Scientist: How does an antibody grip a mostly helical surface where leucines and isoleucines lie among lysines, arginines and glutamines? It has to cover nonpolar patches while leaving polar groups with partners or water. Our target is a RelE/StbE family addiction module toxin from Parabacteroides: MVEIAYRLIWSRPAQKELKAIALYYKKEVSLRVAQSIIEAIQAEARRLIHMPFIGQIEPSLADDPHEYRYLISGHYKIVYHIKKDKIRINNIFDCRQDPDKLKHAIR

The starting Fv is: VH: QVQLVQSGAEVKKPGASVKVSCKASGYDFDSYYTHWVRQAPGQGLEWMGYIWPLVGFTKYNEKFKGKATMTSDTSASTAYMELSSLRSDDTAVYYCARGGFGGGDLDYWGQGTTVTVSS VL: DIVMTQSPSTLSASVGDRVTITCKASQSIYLLLAWYQQKPGKAPKLLISDANTRESGVPSRFSGSGSGTEFTLTISSLQPDDFATYFCQQYGGSPLTFGQGTKLEIK

Backbone model:
């Protein structure tokens, strides 16, 4: 069987959300905690390169033509989808946020 | 246009320290990782580590822990690497280079800083 | 550490030749490989990312292929400007590691 080699792509919204998370925890807690949280999110996402379908289907987006999936890292939901050989990280969503905000943030 | 401009060549004696600077322009310095790569005379490339200037997050190649210290000044869009307790085998060209989120491909490089350690 | 082994170490070729440089990883790095060109006294220049994606401004005669553990850089018709040293670099694992280089010489 031919194995598909996947590319991991961080969308601009996801990059902006990572920056905001990093700044928040650096200011409110410490550099060490901020680094640990960002490293955990990035490491969880990197697992997708060889296990692209390990994330669960995102129920709040089930009607969308794209099959959105998610991984969890701490309080954060890593929302992604796969198209051809590309894994796109769409958003890093705070699990405590209103689900309707996720529907509007996904673009 | 993306540009990384490094500080000039240094000649040091064994046991001294050196601090190399890398000034970035043409991009959002906080949004990219700044990597450091060395190249000893006539030799290949060796990754030393990176810094994420937004927060000061660093990752080091284990070989250079205790030797290299990476810092940044976001207000000056400048990354720094300090090498301590210099030895003659630290003689090399030291490059800074830009890397993106999740990627370790280095798309823009500084011109290099030659550090020479001799008695 | 992931060891990157390039072959050949030195390659002599004439203008107009098709040349191939190979790079082997000691474990799978999926598509996470870059190719660089370095001329004497100059910084490396990124040519190819993600094994086969040509960087902006890189001539179409440069192409990359491979996945997993074996990768190839091909120059379809050598030009005088192409005589240089070429490095592969993996970013599938930490630390980032480079191949030892391939010196492409005229003759």
């Amino acid at each position: 069987m031919v194995e598909i080699a996947y590319r991991l792509i961080w969308s601009r919204p996801a990059q902006k959300e990572l920056k905001a998370i990093a700044l928040y925890y650096k200011k409110e807690v410490s550099l060490r905690v901020a680094q640990s949280i960002i490293e955990a999110i990035q490491a969880e996402a990197r697992r997708l390169i060889h296990m692209p379908f390990i994330g669960q289907i995102e129920p709040s987006l089930a009607d969308d033509p794209h099959e959105y999936r998610y991984l969890i890292s701490g309080h954060y939901k890593i929302v992604y989808h796969i198209k051809k050989d590309k894994i796109r990280i769409n958003n890093i969503f705070d699990c405590r946020q209103d689900p309707d905000k996720l529907k509007h943030a996904i673009r | 246009q993306v540009q990384l401009v490094q500080s000039g060549a240094e000649v040091k004696k064994p046991g001294a320290s050196v601090k190399v600077s890398c000034k970035a322009s043409g991009y959002d310095f906080d949004s990219y990782y700044t990597h450091w790569v060395r190249q000893a005379p006539g030799q290949g490339l060796e990754w030393m580590g990176y810094i994420w200037p937004l927060v000061g997050f660093t990752k080091y190649n284990e070989k250079f822990k205790g030797k290299a210290t990476m810092t940044s000044d976001t207000s000056a869009s400048t990354a720094y690497m300090e090498l301590s307790s210099l030895r003659s085998d630290d003689t090399a060209v030291y490059y800074c280079a830009r890397g993106g989120f999740g990627g370790g491909d280095l798309d823009y490089w500084g011109q290099g800083t030659t550090v020479t350690v001799s008695s | 550490d992931i060891v990157m082994t390039q072959s050949p170490s030195t390659l002599s070729a004439s203008v107009g030749d098709r040349v191939t440089i190979t790079c082997k990883a000691s474990q799978s790095i999926y598509l996470l490989l870059a190719w660089y060109q370095q001329k004497p006294g100059k910084a490396p220049k990124l040519l190819i990312s993600d094994a086969n994606t040509r960087e902006s401004g890189v001539p179409s005669r440069f192409s990359g292929s491979g996945s997993g553990t074996e990768f190839t850089l091909t120059i379809s018709s050598l030009q005088p400007d192409d005589f240089a040293t070429y490095f592969c670099q993996q970013y599938g694992g930490s630390p980032l590691t480079f191949g030892q280089g391939t010196k492409l010489e005229i003759k």

Colleague: The structures and binding effects are all model predictions, so experiments might show otherwise. Numbering runs sequentially along each chain. Binder residues carry VH or VL, and the others are the target's. Each mutant is made from the best design so far, the parent, and compared with it.

Scientist: Does VH Leu54→Gln with VH Phe101→Tyr favour or disfavour binding?

Colleague: It strongly disfavours predicted binding. VH Leu54 rests against Lys19 and Leu23, whereas glutamine hydrogen-bonds to Lys19 and leaves Leu23. VH Tyr101 keeps the contact with Gln15 but loses Trp10. Lost nonpolar packing is a plausible cause, though neither edit is isolated.

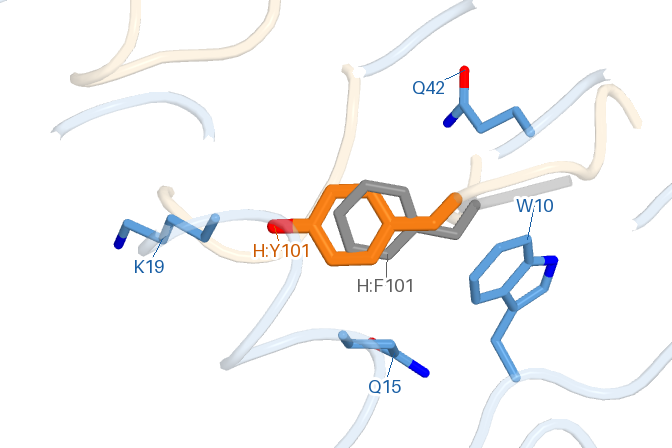
VH Phe101→Tyr near Trp10, Gln15, Lys19 and Gln42, with the old side chain gray, the new one orange and target residues blue. Only one of the repeated predictions is pictured each time, with dashes for its possible hydrogen bonds; only those that persist from model to model count as bonds in the text.

Scientist: Do VH Leu54→Met and VH Phe57→Met bring stronger binding?

Colleague: No, predicted binding weakens. In CDR-H2, VH Met54 still meets Lys19 and Leu23, and VH Met57 adds Leu31 and Ile38 to the existing Gln35 contact. The contacts don't explain the decline.

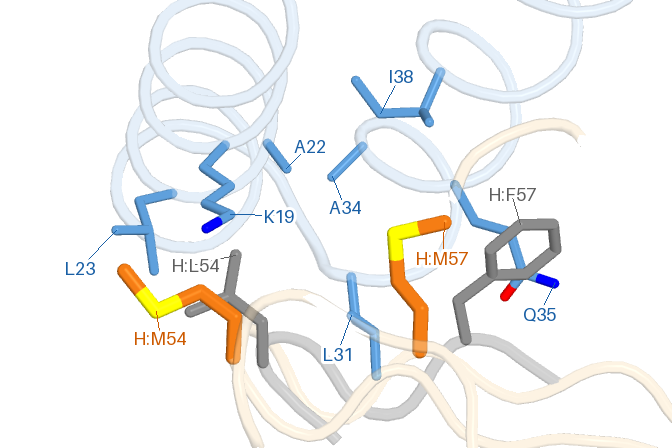
VH Leu54→Met and VH Phe57→Met beside Lys19, Leu23, Leu31, Gln35 and Ile38.

Scientist: True or false: VH Phe101→Ile would favour binding.

Colleague: False; modelled binding is about unchanged. This CDR-H3 residue gives up Trp10 and Gln15 and only grazes Leu18 and Gln42. VL Leu32 picks up Ile49, which may compensate.

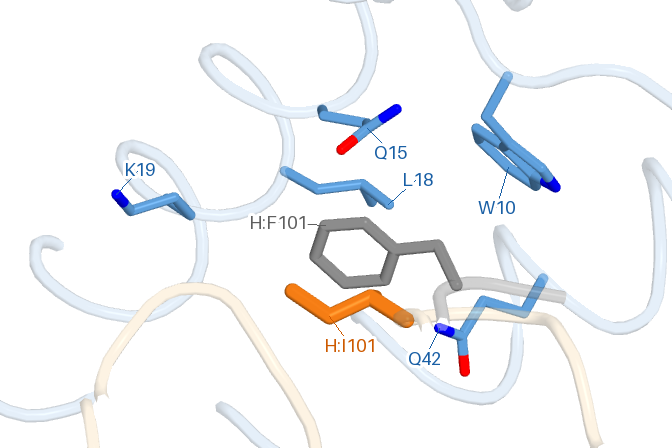
VH Phe101→Ile among Trp10, Gln15, Leu18 and Gln42.

Scientist: If built, would a mutant with VH Leu54→Phe and VL Thr53→Asn beat the parent?

Colleague: Yes, it is predicted to, and it becomes the parent. VH Phe54 lies against Lys19 and Leu23 as leucine did, but a broad ring may cover their hydrocarbon portions better. VL Asn53 loses threonine's hydrogen bond to Arg7, while other VL residues gain packing with Tyr6, Arg7 and Ile49. Either edit could contribute.

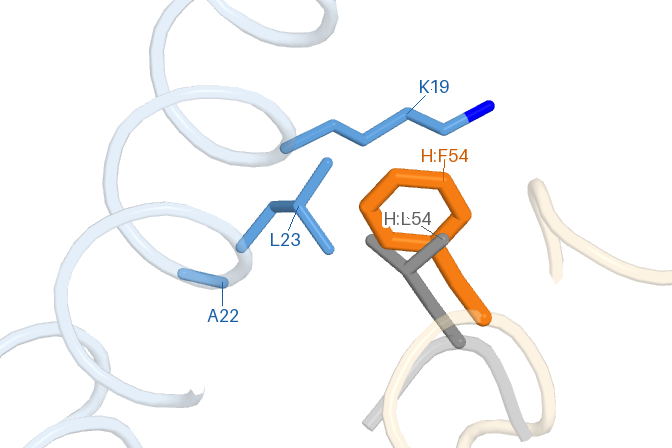
VH Leu54→Phe beside Lys19, Ala22 and Leu23.

Scientist: True or false: the VH Asp28→Gln mutant binds less tightly than the parent.

Colleague: False; computed binding is roughly equal. The salt bridge from CDR-H1 to Lys19 dwindles to a glancing contact, so that charge pair appears dispensable.

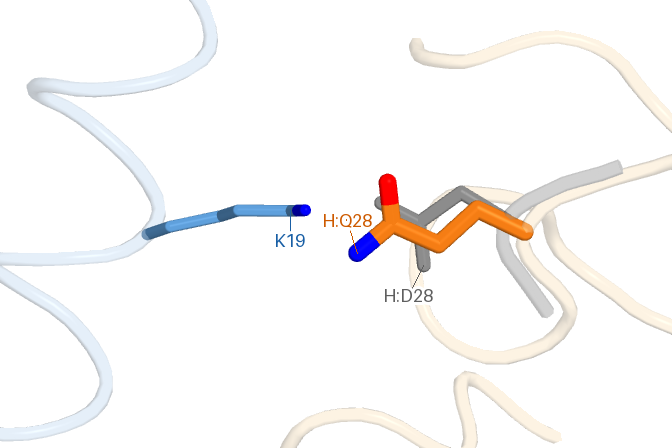
VH Asp28→Gln near Lys19.

Scientist: Do VH Ser31→Thr and VH Phe57→His together help or hinder binding?

Colleague: They are predicted to hinder it greatly. VH Thr31 preserves the hydrogen bond to Lys19. In this parent, VH Phe57 nestles among Ala22, Leu31, Ala34, Gln35 and Ile38; histidine keeps only Gln35 and hydrogen-bonds to Glu39. Leaving that largely nonpolar patch may be costly, though the threonine could share the blame.

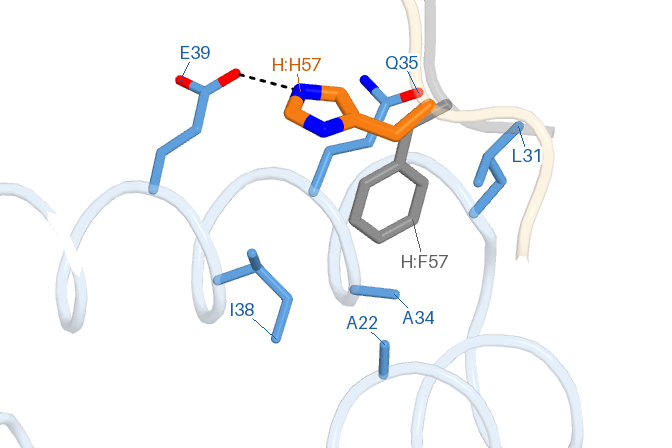
VH Phe57→His among Ala22, Leu31, Ala34, Gln35, Ile38 and Glu39.

Scientist: Does VH Thr58→Leu strengthen binding?

Colleague: No; predicted binding matches the parent's. The hydrogen bond to Gln35 is a backbone one and survives the swap, which may be why the side chain matters little.

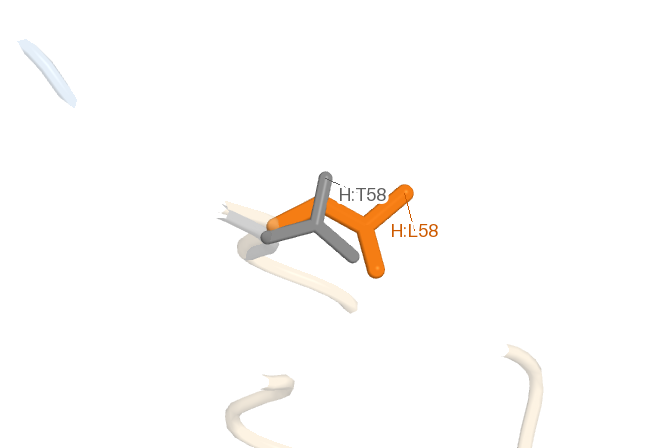
VH Thr58→Leu, with no target residue near enough to draw.

Scientist: True or false: VL Tyr30→Asn with VL Tyr91→Gln would improve binding.

Colleague: False; little change is expected. VL Tyr30 leans on Ile49 and His50, while asparagine keeps only His50 and adds a hydrogen bond to it. VL Tyr91 merely brushes Arg46, so glutamine's lack of a lasting contact probably costs little.

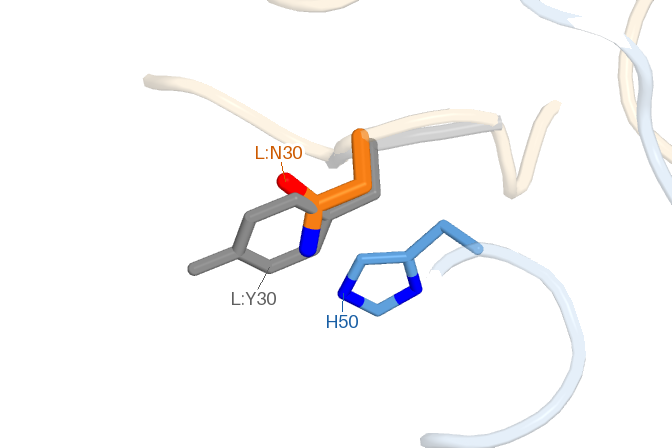
VL Tyr30→Asn beside His50, with the old binder overlaid on the new pose.

Scientist: Would a VL Asn52→Leu mutant outdo the parent?

Colleague: Most likely, by the predictions, and the edit is carried forward. The CDR-L2 asparagine has no stable partner in the parent, whereas leucine settles against Ala5, plausibly a good match for its methyl group. Hydrogen bonds also appear from VH to Trp10, Glu39 and Arg46, although some VL packing with Tyr6 and Ile49 goes. The benefit may partly reflect a shifted pose.

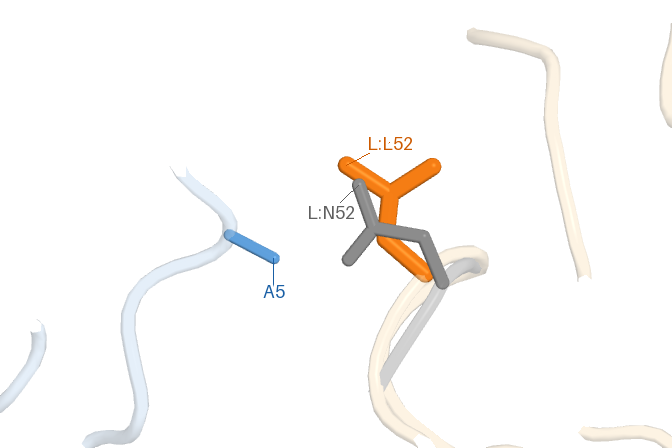
VL Asn52→Leu beside Ala5, with the old binder overlaid on the new pose.

Scientist: True or false: VH Phe57→Met alone loosens binding.

Colleague: False; the two are predicted to bind about equally. Methionine keeps Gln35 but lets go of Leu31, Ala34 and Ile38. VH Val55 takes up Leu31, perhaps offsetting the loss.

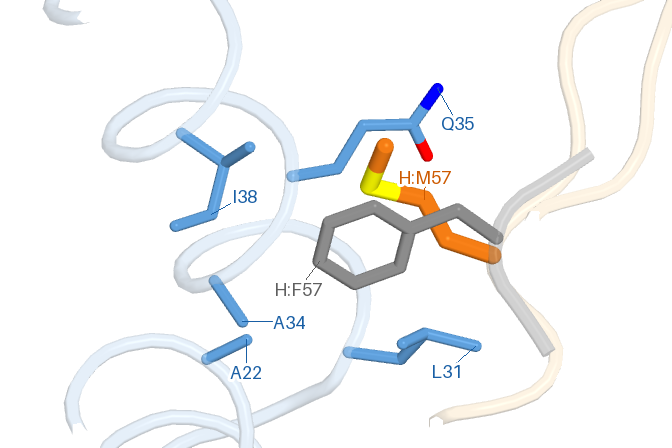
VH Phe57→Met among Ala22, Leu31, Ala34, Gln35 and Ile38.

Scientist: Does VH Asp30→Thr favour or disfavour binding?

Colleague: Neither, in the model. Aspartate hardly reaches Lys19, and threonine hydrogen-bonds to it. That lysine already has polar partners, so another may add little.

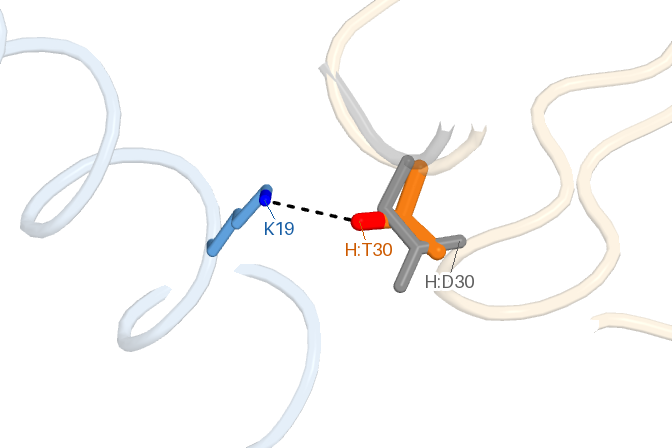
VH Asp30→Thr near Lys19.

Scientist: Does VH Ser31→Asp bring tighter binding?

Colleague: No; computed binding stays level. Hydrogen bonds to Gln15 and Lys19 give way to a salt bridge with Lys19, while VH Asp28 loses its own. One acid seems simply to replace the other.

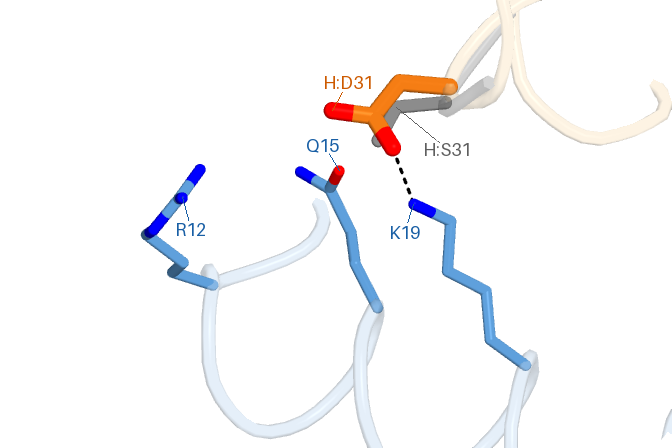
VH Ser31→Asp near Arg12, Gln15 and Lys19.

Scientist: True or false: VL Tyr30→Lys would favour binding.

Colleague: False; predicted binding is essentially unaffected. Both side chains lie against His50, so this CDR-L1 contact apparently needs no ring.

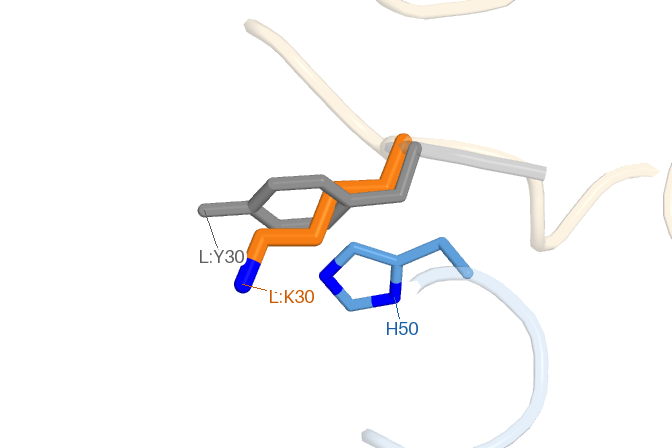
VL Tyr30→Lys beside His50.

Scientist: If built, would a mutant with VH Phe54→Leu and VH Phe101→Ile beat the parent?

Colleague: Probably not; it is predicted to fall far short. VH Leu54 still touches Lys19 and Leu23. VH Ile101 trades Trp10, Gln15 and Leu18 for Gln42 and loses a backbone hydrogen bond to Trp10, and VL contacts with Arg7, Ile49 and His50 slip too. Isoleucine is tolerated in the starting design, so the cost may come from losing VH Phe54, from this parent relying more on VH Phe101, or both.

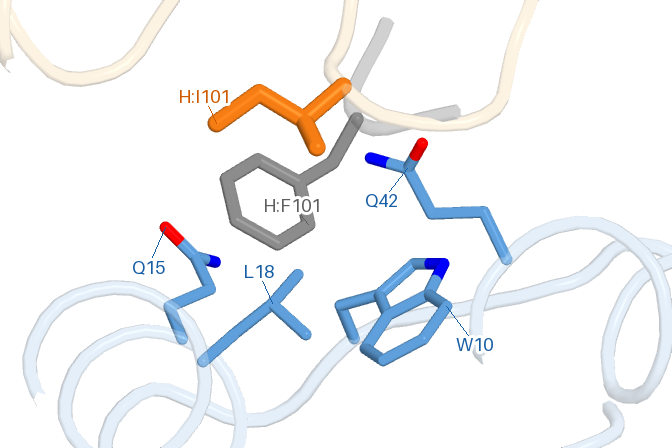
VH Phe101→Ile among Trp10, Gln15, Leu18 and Gln42.

Scientist: True or false: the VL Arg54→Leu mutant binds less tightly.

Colleague: False; expected binding is much the same. The backbone hydrogen bond to Arg7 persists, and the binder's positive charge here seems unnecessary.

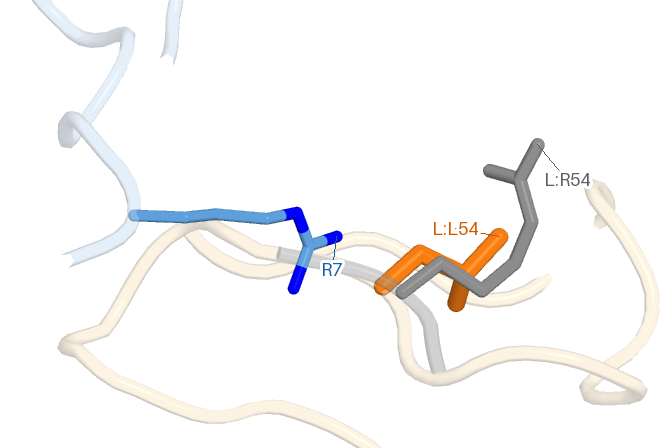
VL Arg54→Leu near Arg7.

Scientist: Is VH Phe54→Ile favourable or unfavourable?

Colleague: Unfavourable for predicted binding. The partners are still Lys19 and Leu23, so contacts alone don't explain it. As a single edit, though, it suggests that a flat ring fits this helix surface better than a branched chain.

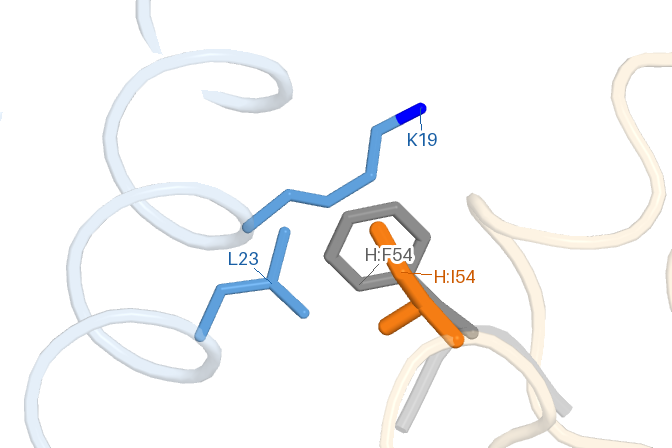
VH Phe54→Ile beside Lys19 and Leu23.

Scientist: Do VH Phe54→Lys and VL Arg54→Glu strengthen binding?

Colleague: No, modelled binding weakens sharply. VH Lys54 abandons the ring's packing and only skims Leu23 and Lys26, perhaps repelled by the target's lysines. VL Glu54 loses the backbone hydrogen bond to Arg7 and forms no salt bridge despite its opposite charge. The two effects can't be separated.

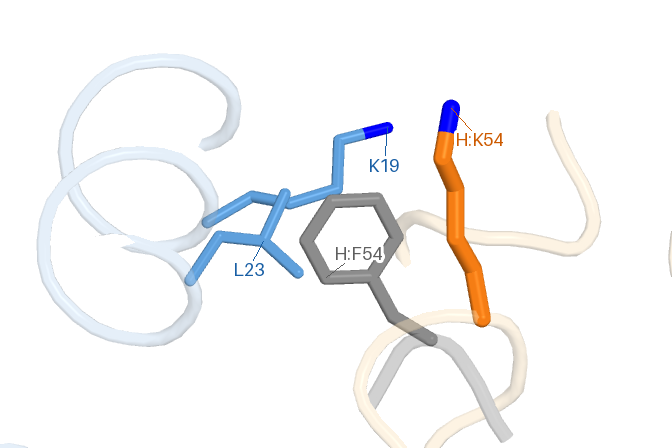
VH Phe54→Lys beside Lys19 and Leu23.

Scientist: True or false: combining VH Phe57→Met and VL Arg54→Leu would favour binding.

Colleague: False; predicted binding holds steady, as with each alone. Methionine again retains only Gln35 of the ring's partners, and leucine preserves the backbone bond to Arg7.

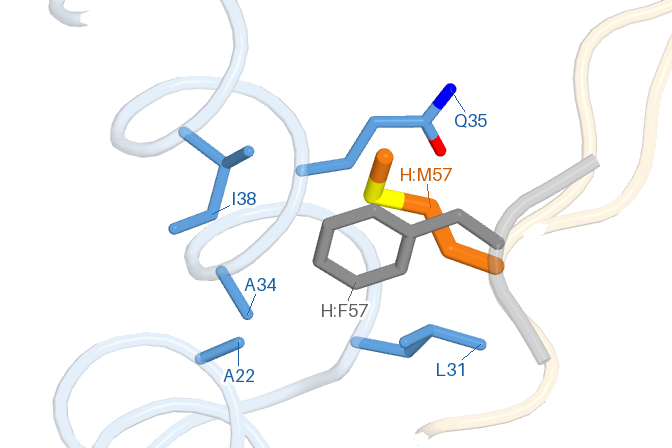
VH Phe57→Met near Ala22, Leu31, Ala34, Gln35 and Ile38.

Scientist: Which design comes out best overall?

Colleague: The one carrying VH Leu54→Phe, VL Thr53→Asn and VL Asn52→Leu. Its interface is modelled with confidence, and it is predicted to bind better than the start: VH: QVQLVQSGAEVKKPGASVKVSCKASGYDFDSYYTHWVRQAPGQGLEWMGYIWPFVGFTKYNEKFKGKATMTSDTSASTAYMELSSLRSDDTAVYYCARGGFGGGDLDYWGQGTTVTVSS VL: DIVMTQSPSTLSASVGDRVTITCKASQSIYLLLAWYQQKPGKAPKLLISDALNRESGVPSRFSGSGSGTEFTLTISSLQPDDFATYFCQQYGGSPLTFGQGTKLEIK

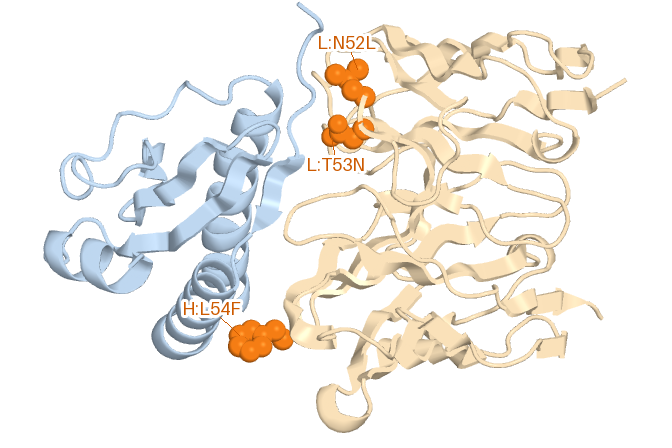
The whole final complex, with the target pale blue, the binder pale orange and the side chains that differ from the start as orange spheres.

Scientist: So what does this target want from a binder?

Colleague: The predictions favour nonpolar cover, most clearly an aromatic ring at VH 54 over Lys19 and Leu23, and leucine at VL 52 against Ala5. VH Phe101 packs with Trp10, Gln15 and Leu18 and is prudent to keep. VH Trp52 spans Lys19, Ala22 and Ile38, though no mutant tests it. VH 57, by Leu31 and Gln35, accepts phenylalanine or methionine in the final design.

There is more freedom at VH 28, 30 and 31, where rearranging polar partners for Lys19 gains nothing, and at VL 30. VH 58 and VL 54 both accept leucine with their backbone bonds intact. The predictions argue against replacing the VH 54 ring and, on the less certain evidence of paired edits, against polar or charged side chains at VH 54 or VH 57, even when they offer a new hydrogen bond.